User: The target is a Spy/CpxP family protein refolding chaperone from a Leptospiraceae bacterium, possibly just one domain of it.

Target sequence: MKKLFKILGVGTLTLILVNFLNCHRGGKNFEDRVNYISKKLESHLDLDDSQKPKMEKIKNEIIAKHKELKAKQNPEAKKEFIAMVRSDKMDKDKLKTIHENRKKSKEEMGNFIMDKMVEFHAILKPEQRNKLADKMEKFMNRHHGID

Starting minibinder, 94 residues: GIPFSIEAQFYAVFAGMFLLDDDSDDDPEEIENFLDNSFEMVAEESEDDGGEAAEAFAPIKELFDELKENGDLTKDNLRAVADAFMTQFFRAMA

Predicted starting complex, target first:
Amino acid sequence: MKKLFKILGVGTLTLILVNFLNCHRGGKNFEDRVNYISKKLESHLDLDDSQKPKMEKIKNEIIAKHKELKAKQNPEAKKEFIAMVRSDKMDKDKLKTIHENRKKSKEEMGNFIMDKMVEFHAILKPEQRNKLADKMEKFMNRHHGID
Amino acid sequence: GIPFSIEAQFYAVFAGMFLLDDDSDDDPEEIENFLDNSFEMVAEESEDDGGEAAEAFAPIKELFDELKENGDLTKDNLRAVADAFMTQFFRAMA
């Protein structure tokens, strides 16, 4: 531990430790994020009674997928990391593997979200799609002219 | 630019879009919740890029934390911080 602090610095260890802690706390906050977006989409696009159940299904599938991916995280990875911090040496290859596994999980979640965005777009009426597009364009132009 | 995950882009753009709508009637609590979630999200993203995301948003997080400590989380202040967050988010992606 003392040798590691002198060589790597406290900032690097803190960043890695925060990674493990955030994985445990992100589930509730992720659900809040998805619930907020779903609620605003329903109200601002005036979704009708046939569309609302389809939106609810999409929302619940996104939340469930996130929970599934969190449950697949190796619980021994946290114990293994802490054991490495207590040891005389920290293995960069093991740190890199932990990082890459997180990136793979994030990529899988991102692909799933994109699939659900396609499904969401399909439940909208043409006028609702135009309303959403107009709102997005105004917002993006206000903050950044992204083409 | 910073390669934000699809999760991060989805939340920041869609939540920010509705929150910062000129006609928004959101409570200050909803804006504060957006900022809490957004800074947590930035911290998560920063673990993948060696701290770059956290550094890009640090001044905005410091302002938010200072306003919270001073009891100054008014609706106008919260909207100003959220607007600054979204401006930096789009800038950081470019």
């Amino acid at each position: 531990m003392k040798k590691l602090f002198k060589i790597l610095g406290v900032g690097t260890l803190t960043l890695i430790l925060v990674n493990f802690l955030n994985c445990h706390r992100g589930g509730k906050n992720f659900e809040d994020r998805v619930n907020y977006i779903s609620k605003k989409l329903e109200s601002h696009l005036d979704l009708d009674d046939s569309q609302k159940p389809k939106m609810e299904k999409i929302k619940n599938e996104i939340i469930a997928k996130h929970k599934e991916l969190k449950a697949k995280q190796n619980p021994e990875a946290k114990k293994e990391f802490i054991a490495m911090v207590r040891s005389d040496k920290m293995d960069k290859d093991k740190l890199k593997t932990i990082h890459e596994n997180r990136k793979k999980s994030k990529e899988e979640m991102g692909n799933f979200i994109m699939d659900k965005m396609v499904e969401f777009h399909a439940i909208l009426k043409p006028e609702q799609r135009n309303k959403l597009a107009d709102k997005m364009e105004k917002f993006m132009n206000r903050h950044h002219g992204i083409d | 630019g910073i390669p934000f995950s699809i999760e991060a882009q989805f939340y920041a753009v869609f939540a920010g879009m509705f929150l910062l709508d000129d006609d928004s009637d959101d409570d200050p609590e909803e804006i504060e919740n957006f900022l809490d979630n957004s800074f947590e999200m930035v911290a998560e993203e920063s673990e993948d890029d060696g701290g770059e995301a956290a550094e890009a948003f640090a001044p905005i997080k410091e302002l938010f934390d200072e306003l919270k400590e001073n009891g100054d989380l008014t609706k106008d202040n919260l909207r100003a911080v959220a607007d600054a967050f979204m401006t930096q988010f789009f800038r950081a992606m470019a």

How does this design sit?

Advisor: All structures and outcomes here are computed, with no experiment behind them. The binder's first helix lays Ile6, Phe10, Phe14, Met17 and Phe18 along a largely hydrophobic target surface that includes Ile37, Leu41, Ile113 and Met136. Its fourth helix covers target Phe139, while acidic residues in a loop and the second helix meet target lysines and arginines. Each step makes replacements in the best design so far, called the parent.

User: Classify the effect of p.Phe14Leu + p.Glu47Ser + p.Gly50Asn on binding as increased, decreased or unchanged.

Advisor: Essentially unchanged, by prediction, so the parent stays. The smaller Leu14 keeps target Ile37 but no longer reaches Leu41 or Met136. Ser47 trades a salt bridge to target Arg102 for a hydrogen bond, and Asn50 only grazes target Leu15. The contacts don't explain why these losses cost so little.

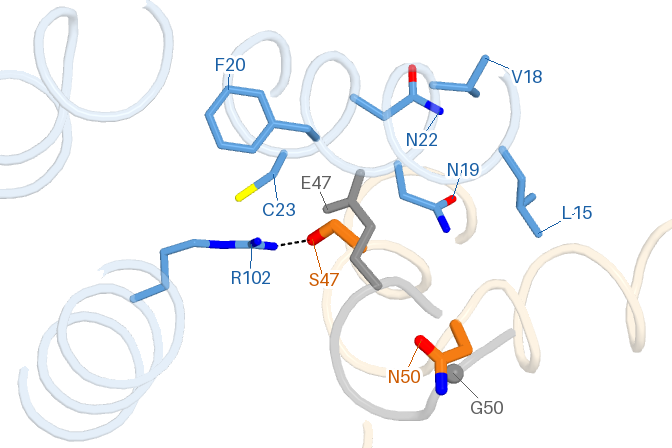
The p.Glu47Ser + p.Gly50Asn replacements near target Leu15, Asn19 and Arg102, with old side chains gray, new ones orange and target residues blue. In every panel, a dashed line is a polar contact in that particular model; the text follows the consensus of the predictions, so the two can differ.

User: Is binding lost with p.Glu44Asp?

Advisor: No, the prediction is a gain, and this becomes the parent. On the second helix, Glu44 pairs with target Arg33. Asp44 instead forms salt bridges with target Arg102 and Lys106, plus a backbone hydrogen bond with Arg102. The shorter side chain seems to place its charge better, outweighing contacts lost elsewhere.

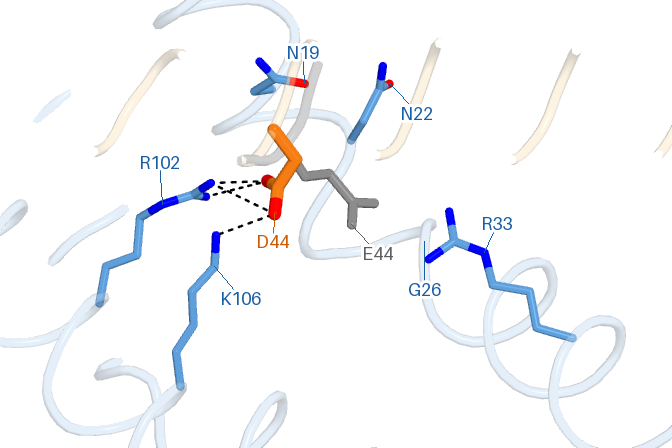
The p.Glu44Asp replacement with target Arg33, Arg102 and Lys106.

User: Would ordering p.Leu19Val give me a better binder than I have now?

Advisor: Yes, a better predicted binder, and it carries forward. Leu19, late in the first helix, hardly meets target Tyr36, whereas Val19 rests against it, as binder Phe18 now does too. Binder Arg79 also no longer sits near the like-charged target Arg142. The compact valine probably lets the helix settle closer.

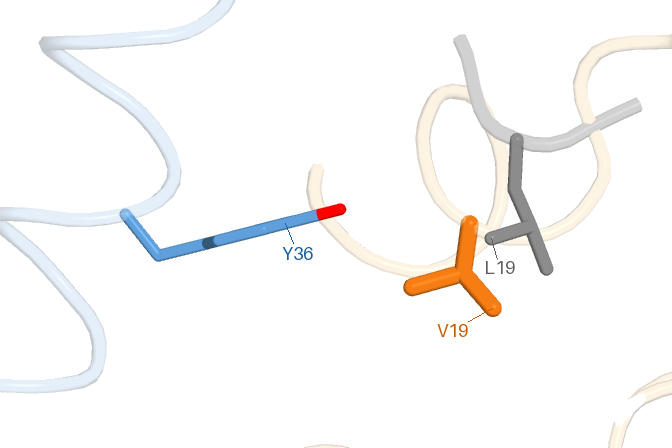
The p.Leu19Val replacement beside target Tyr36.

User: How would you classify the effect of p.Asn37Trp?

Advisor: Predicted binding is unchanged, and the parent stands. Asn37, on the second helix, hydrogen-bonds to target Arg33. Tryptophan gives up that bond and spreads across target Asn29, Asp32, Arg33 and Tyr36. Covering this mostly polar patch may only repay what is lost.

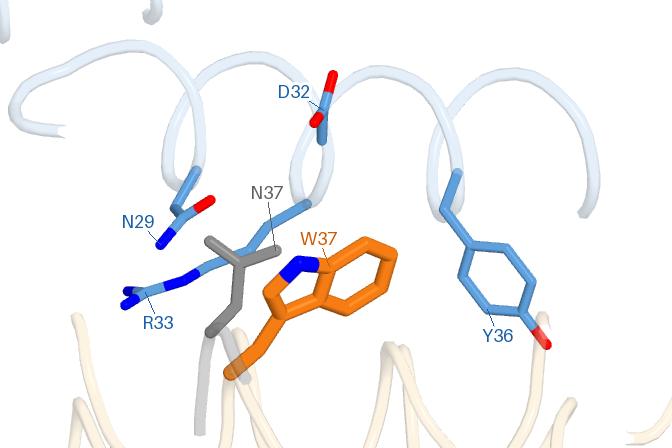
The p.Asn37Trp replacement with target Asn29, Asp32, Arg33 and Tyr36.

User: Is binding lost with p.Ile6Thr + p.Ala54Val + p.Thr87Val?

Advisor: No, it's preserved in the model, with no new parent. Ile6 touches target Gly110, Ile113 and Met114, while Thr6 keeps only Gly110. Val54, on the third helix, newly reaches target Leu15, and binder position 87 skims target His143 either way. The changes may offset each other, or each may matter little.

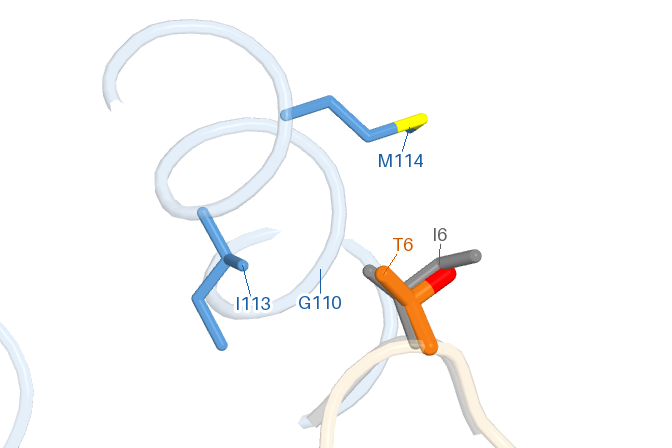
The p.Ile6Thr replacement with target Gly110, Ile113 and Met114.

User: Would p.Ile6Trp alone be a better binder to order?

Advisor: No, it is predicted to be worse and is dropped. Trp6 retains target Met114 but loses Gly110 and Ile113. Since the threonine variant also sheds contacts here without an overall penalty, the likelier problem is bulk: a large ring may not fit where the helices approach at Gly110.

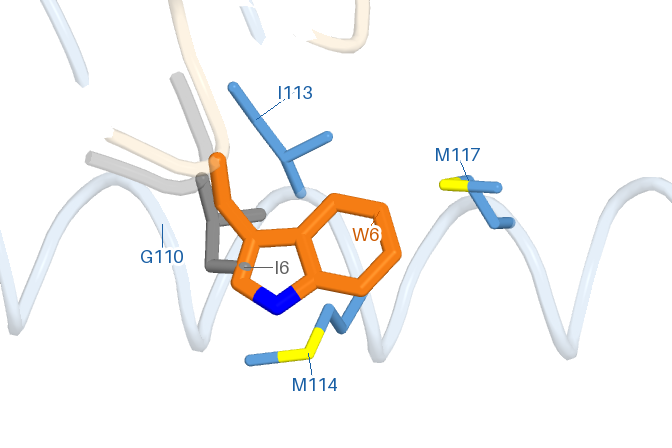
The p.Ile6Trp replacement with target Gly110, Ile113, Met114 and Met117.

User: Does p.Asp65Phe increase binding, decrease it or leave it unchanged?

Advisor: It leaves computed binding unchanged, so Asp65 stays. Neither side chain at this third-helix position makes lasting contact with the target, which presumably leaves the ring nothing to contribute.

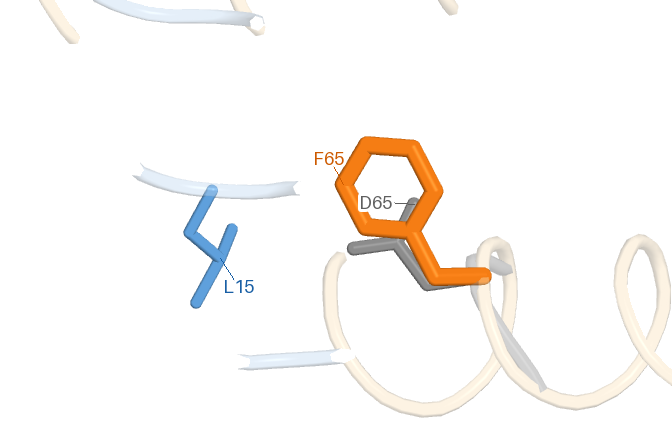
The p.Asp65Phe replacement and target Leu15, with the old binder laid onto the new pose.

User: Is binding lost with p.Tyr11Leu + p.Val13Ile + p.Glu47Leu?

Advisor: No, a gain is predicted, and all three enter the parent. Leu11 keeps tyrosine's contact with target Arg33 and adds Phe30. Ile13 rests on target Phe139, which valine only brushes. Leu47 gives up the salt bridge to target Arg102 but still lies against it, and adds Leu15, Ile16 and Asn19. Better hydrophobic packing is a plausible cause, though no single replacement can take the credit.

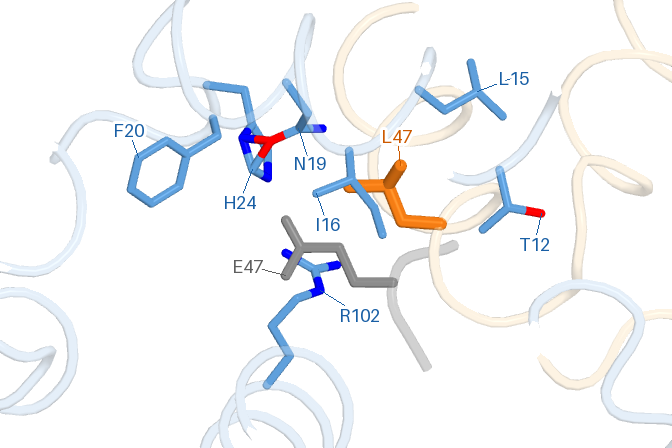
The p.Glu47Leu replacement with target Leu15, Ile16, Asn19 and Arg102.

User: Would ordering p.Ala54Leu improve on what I have?

Advisor: No, expect an equivalent binder, so Ala54 remains. Leucine reaches target Leu15, which alanine does not, while binder Ile6 slips off target Ile113. As with valine earlier, touching Leu15 from here appears to add little.

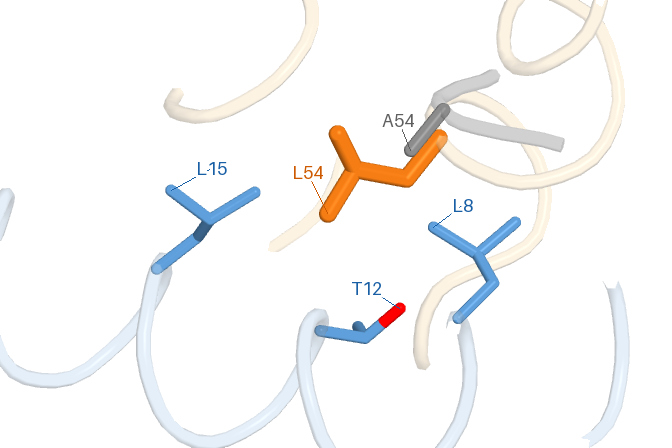
The p.Ala54Leu replacement with target Leu8, Thr12 and Leu15.

User: Classify the effect of p.Glu52Val.

Advisor: Unchanged in the prediction, and not adopted. Neither glutamate nor valine at this third-helix site holds on to the target, so the charge here seems dispensable.

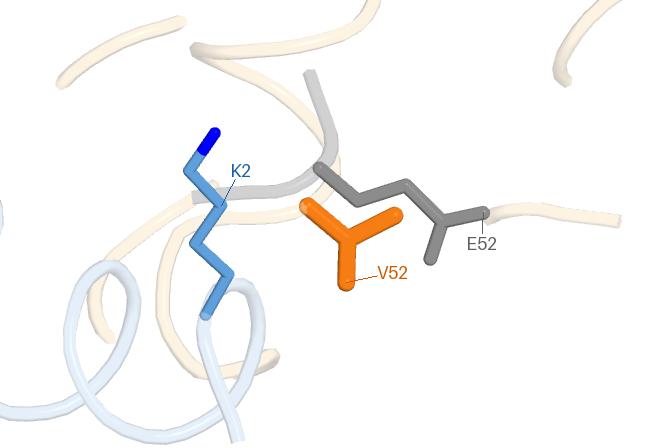
The p.Glu52Val replacement with target Lys2.

User: Is binding lost with p.Met17Leu + p.Val19Tyr + p.Asp44Ser?

Advisor: Yes, predicted binding declines sharply, and the parent is kept. Leu17 preserves methionine's contacts with target Met136 and Phe139 and adds Lys135. Tyr19 still touches target Tyr36 but loses the backbone hydrogen bond Val19 has with it in the parent. Ser44 forfeits the salt bridges to target Arg102 and Lys106. Binder Phe14 and Ala15 also lose packing. Both the missing charge and crowding at binder position 19 could contribute.

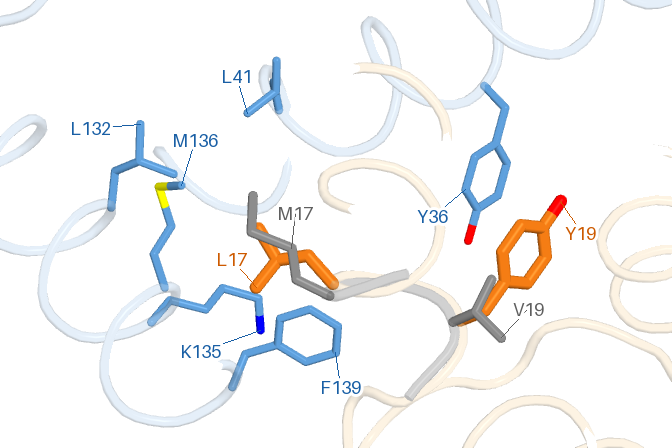
The p.Met17Leu + p.Val19Tyr replacements with target Tyr36, Lys135, Met136 and Phe139.

User: Would ordering p.Met41Leu get me a better binder?

Advisor: No, the model gives an equivalent one, and the parent holds. Met41, on the second helix, just grazes target Arg33, and Leu41 makes no lasting contact. That arginine exchanges packing against binder Asn37 for Ala15 and Phe34, apparently an even trade.

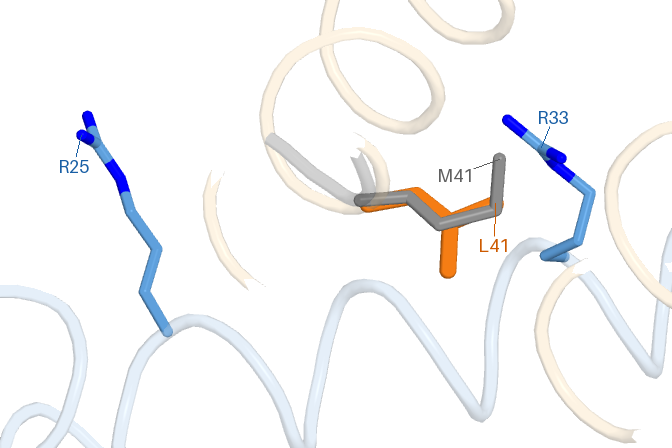
The p.Met41Leu replacement with target Arg25 and Arg33.

User: Is binding increased, decreased or unchanged by p.Ile6Trp + p.Glu7Lys + p.Phe10Trp?

Advisor: Decreased, according to the prediction, so none is kept. Trp6 again leaves target Gly110 and Ile113, touching only Met114. Lys7 keeps glutamate's contacts with target Phe30 and Ile113 and hydrogen-bonds to His66. Trp10 extends phenylalanine's reach from target Ile37 and Ile113 to Val34, Ile62 and Met117. Trp6 is unfavorable alone and may account for the decline, leaving the other two uncertain.

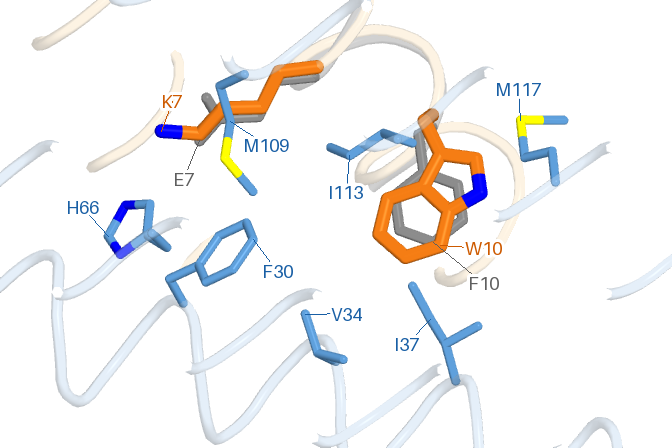
The p.Phe10Trp + p.Glu7Lys replacements with target Phe30, Val34, Ile37, His66, Ile113 and Met117.

User: Is binding lost with p.Asp26Met?

Advisor: No, it's predicted to be preserved, and the parent stays. Asp26, in the acidic loop, hydrogen-bonds to target Tyr36 and pairs with Lys40, while methionine does neither. Binder Glu30 takes over at Tyr36 and binder Asp23 pairs with target Lys138, so neighboring acids may compensate.

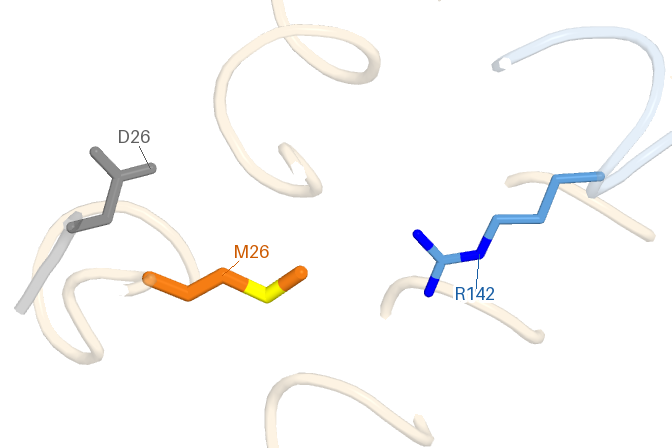
The p.Asp26Met replacement and target Arg142, with the old binder laid onto the new pose.

User: Would ordering p.Pro3Ala + p.Glu7Ser + p.Val19Pro give me a better binder?

Advisor: No, a worse one by prediction, and it is set aside. Binder position 3 stays clear of the target. Ser7 loses glutamate's packing against target Phe30 and Ile113, and Pro19 loses both the hydrogen bond and close contact with target Tyr36. Proline lacks a backbone NH and may distort the first helix, whose Ile6, Phe10 and Leu20 also shed contacts, but its effect isn't isolated.

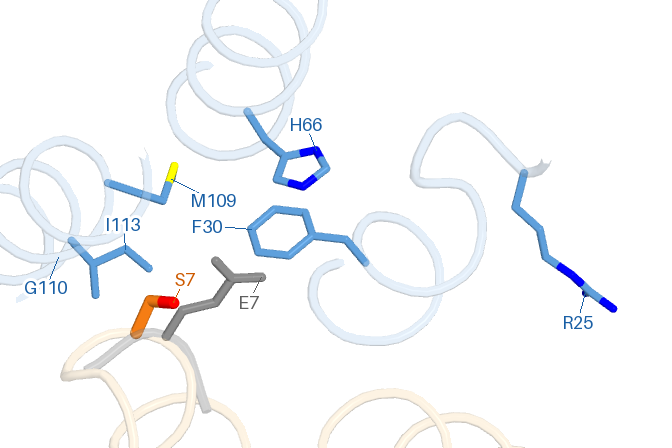
The p.Glu7Ser replacement with target Phe30, Met109, Gly110 and Ile113.

User: Classify the effect of p.Glu7His + p.Asp21Gln + p.Ala43His.

Advisor: Modelled binding is decreased, so the parent remains. His7 shifts from target Phe30 and Ile113 to Lys106 and Met109. Gln21 exchanges a salt bridge with target Lys135 for hydrogen bonds to it and His44. Binder His43 picks up target Val18. Removing two acids opposite a positively charged target may cost more than these contacts return.

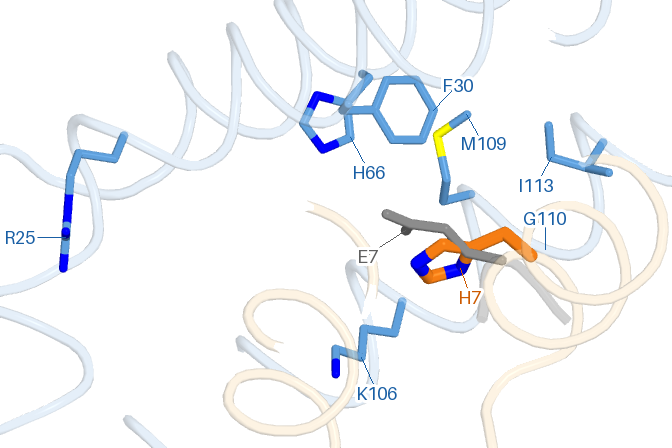
The p.Glu7His replacement with target Phe30, Lys106, Met109 and Ile113.

User: Is binding lost with p.Asp22Glu?

Advisor: No, computed binding holds, and Asp22 stays. The loop aspartate pairs with target Lys138 and Arg142, whereas glutamate merely brushes Lys138. Keeping a negative charge nearby may suffice, since exposed salt bridges often contribute little.

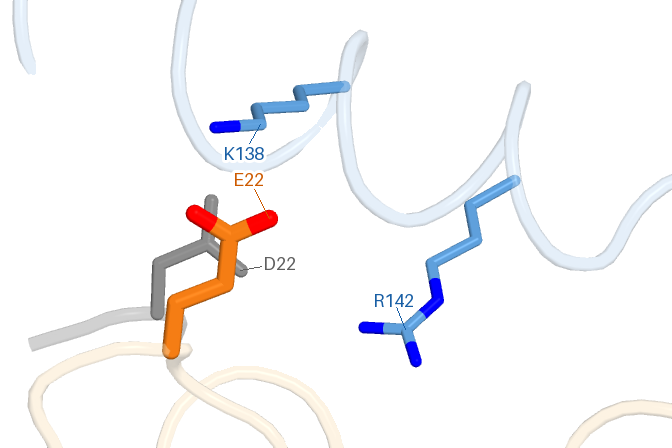
The p.Asp22Glu replacement with target Lys138 and Arg142.

User: Would ordering p.Phe18Trp + p.Asp21Phe + p.Asp44Ser give me a better binder?

Advisor: No, a far worse predicted binder, and it is dropped. Trp18 meets the same target residues as phenylalanine: Tyr36, Lys40, Leu41, His44 and Lys135. Phe21 lies against target His44 and Lys135 but cannot form the salt bridge, and Ser44 again loses those to target Arg102 and Lys106. Both steep declines share Ser44, which makes it a suspect, though it never appears alone.

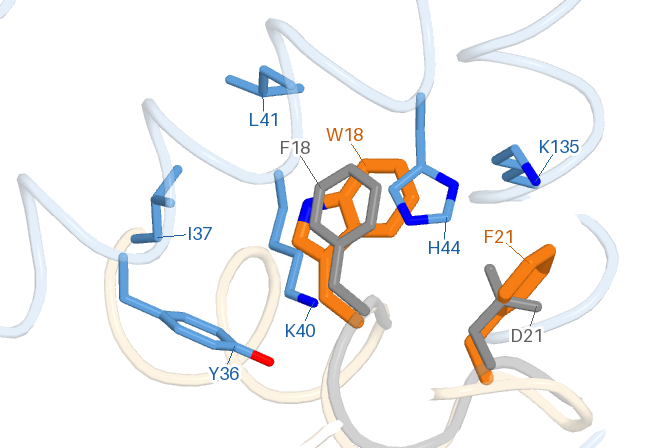
The p.Phe18Trp + p.Asp21Phe replacements with target Tyr36, Lys40, Leu41, His44 and Lys135.

User: Which design is best overall?

Advisor: The one carrying p.Tyr11Leu + p.Val13Ile + p.Leu19Val + p.Glu44Asp + p.Glu47Leu. It is predicted to bind far better than the start, with a confidently modelled interface.

Its sequence is: GIPFSIEAQFLAIFAGMFVLDDDSDDDPEEIENFLDNSFEMVADESLDDGGEAAEAFAPIKELFDELKENGDLTKDNLRAVADAFMTQFFRAMA

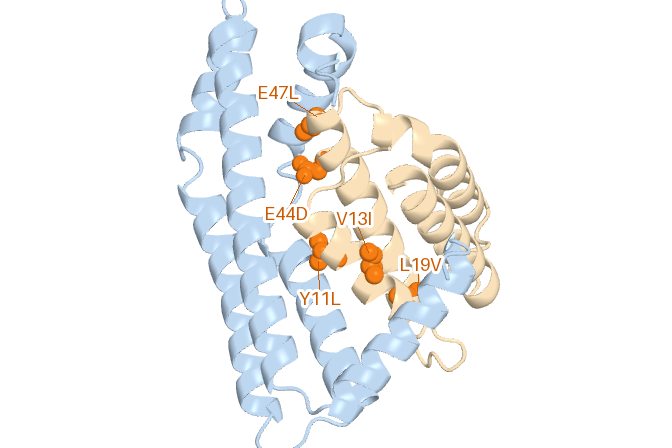
The whole final complex, with the target pale blue, the binder pale orange and side chains that differ from the start as orange spheres.

User: What does this target want from a binder?

Advisor: The predictions favor a hydrophobic helix flanked by acids. Binder Ile6, Phe10, Phe14, Met17 and Phe18 cover the target surface formed by Ile113, Ile37, Leu41 and Met136, while Met86 and Phe90 cover target Phe139. The clearest individual preferences are a compact valine at binder position 19, against target Tyr36, and a short acid at binder position 44, between target Arg102 and Lys106. Binder Leu11, Ile13 and Leu47 are favored as a group, meeting target Phe30, Phe139 and the Leu15–Ile16 patch respectively.

The predictions argue against tryptophan at binder position 6. More tentatively, because the evidence comes from combinations, they disfavor serine at 44, tyrosine or proline at 19, and replacing Glu7 or Asp21. The individual loop salt bridges from binder Asp22 and Asp26 look expendable, and added hydrophobic bulk at binder positions 37, 52, 54 or 65 brings no predicted benefit.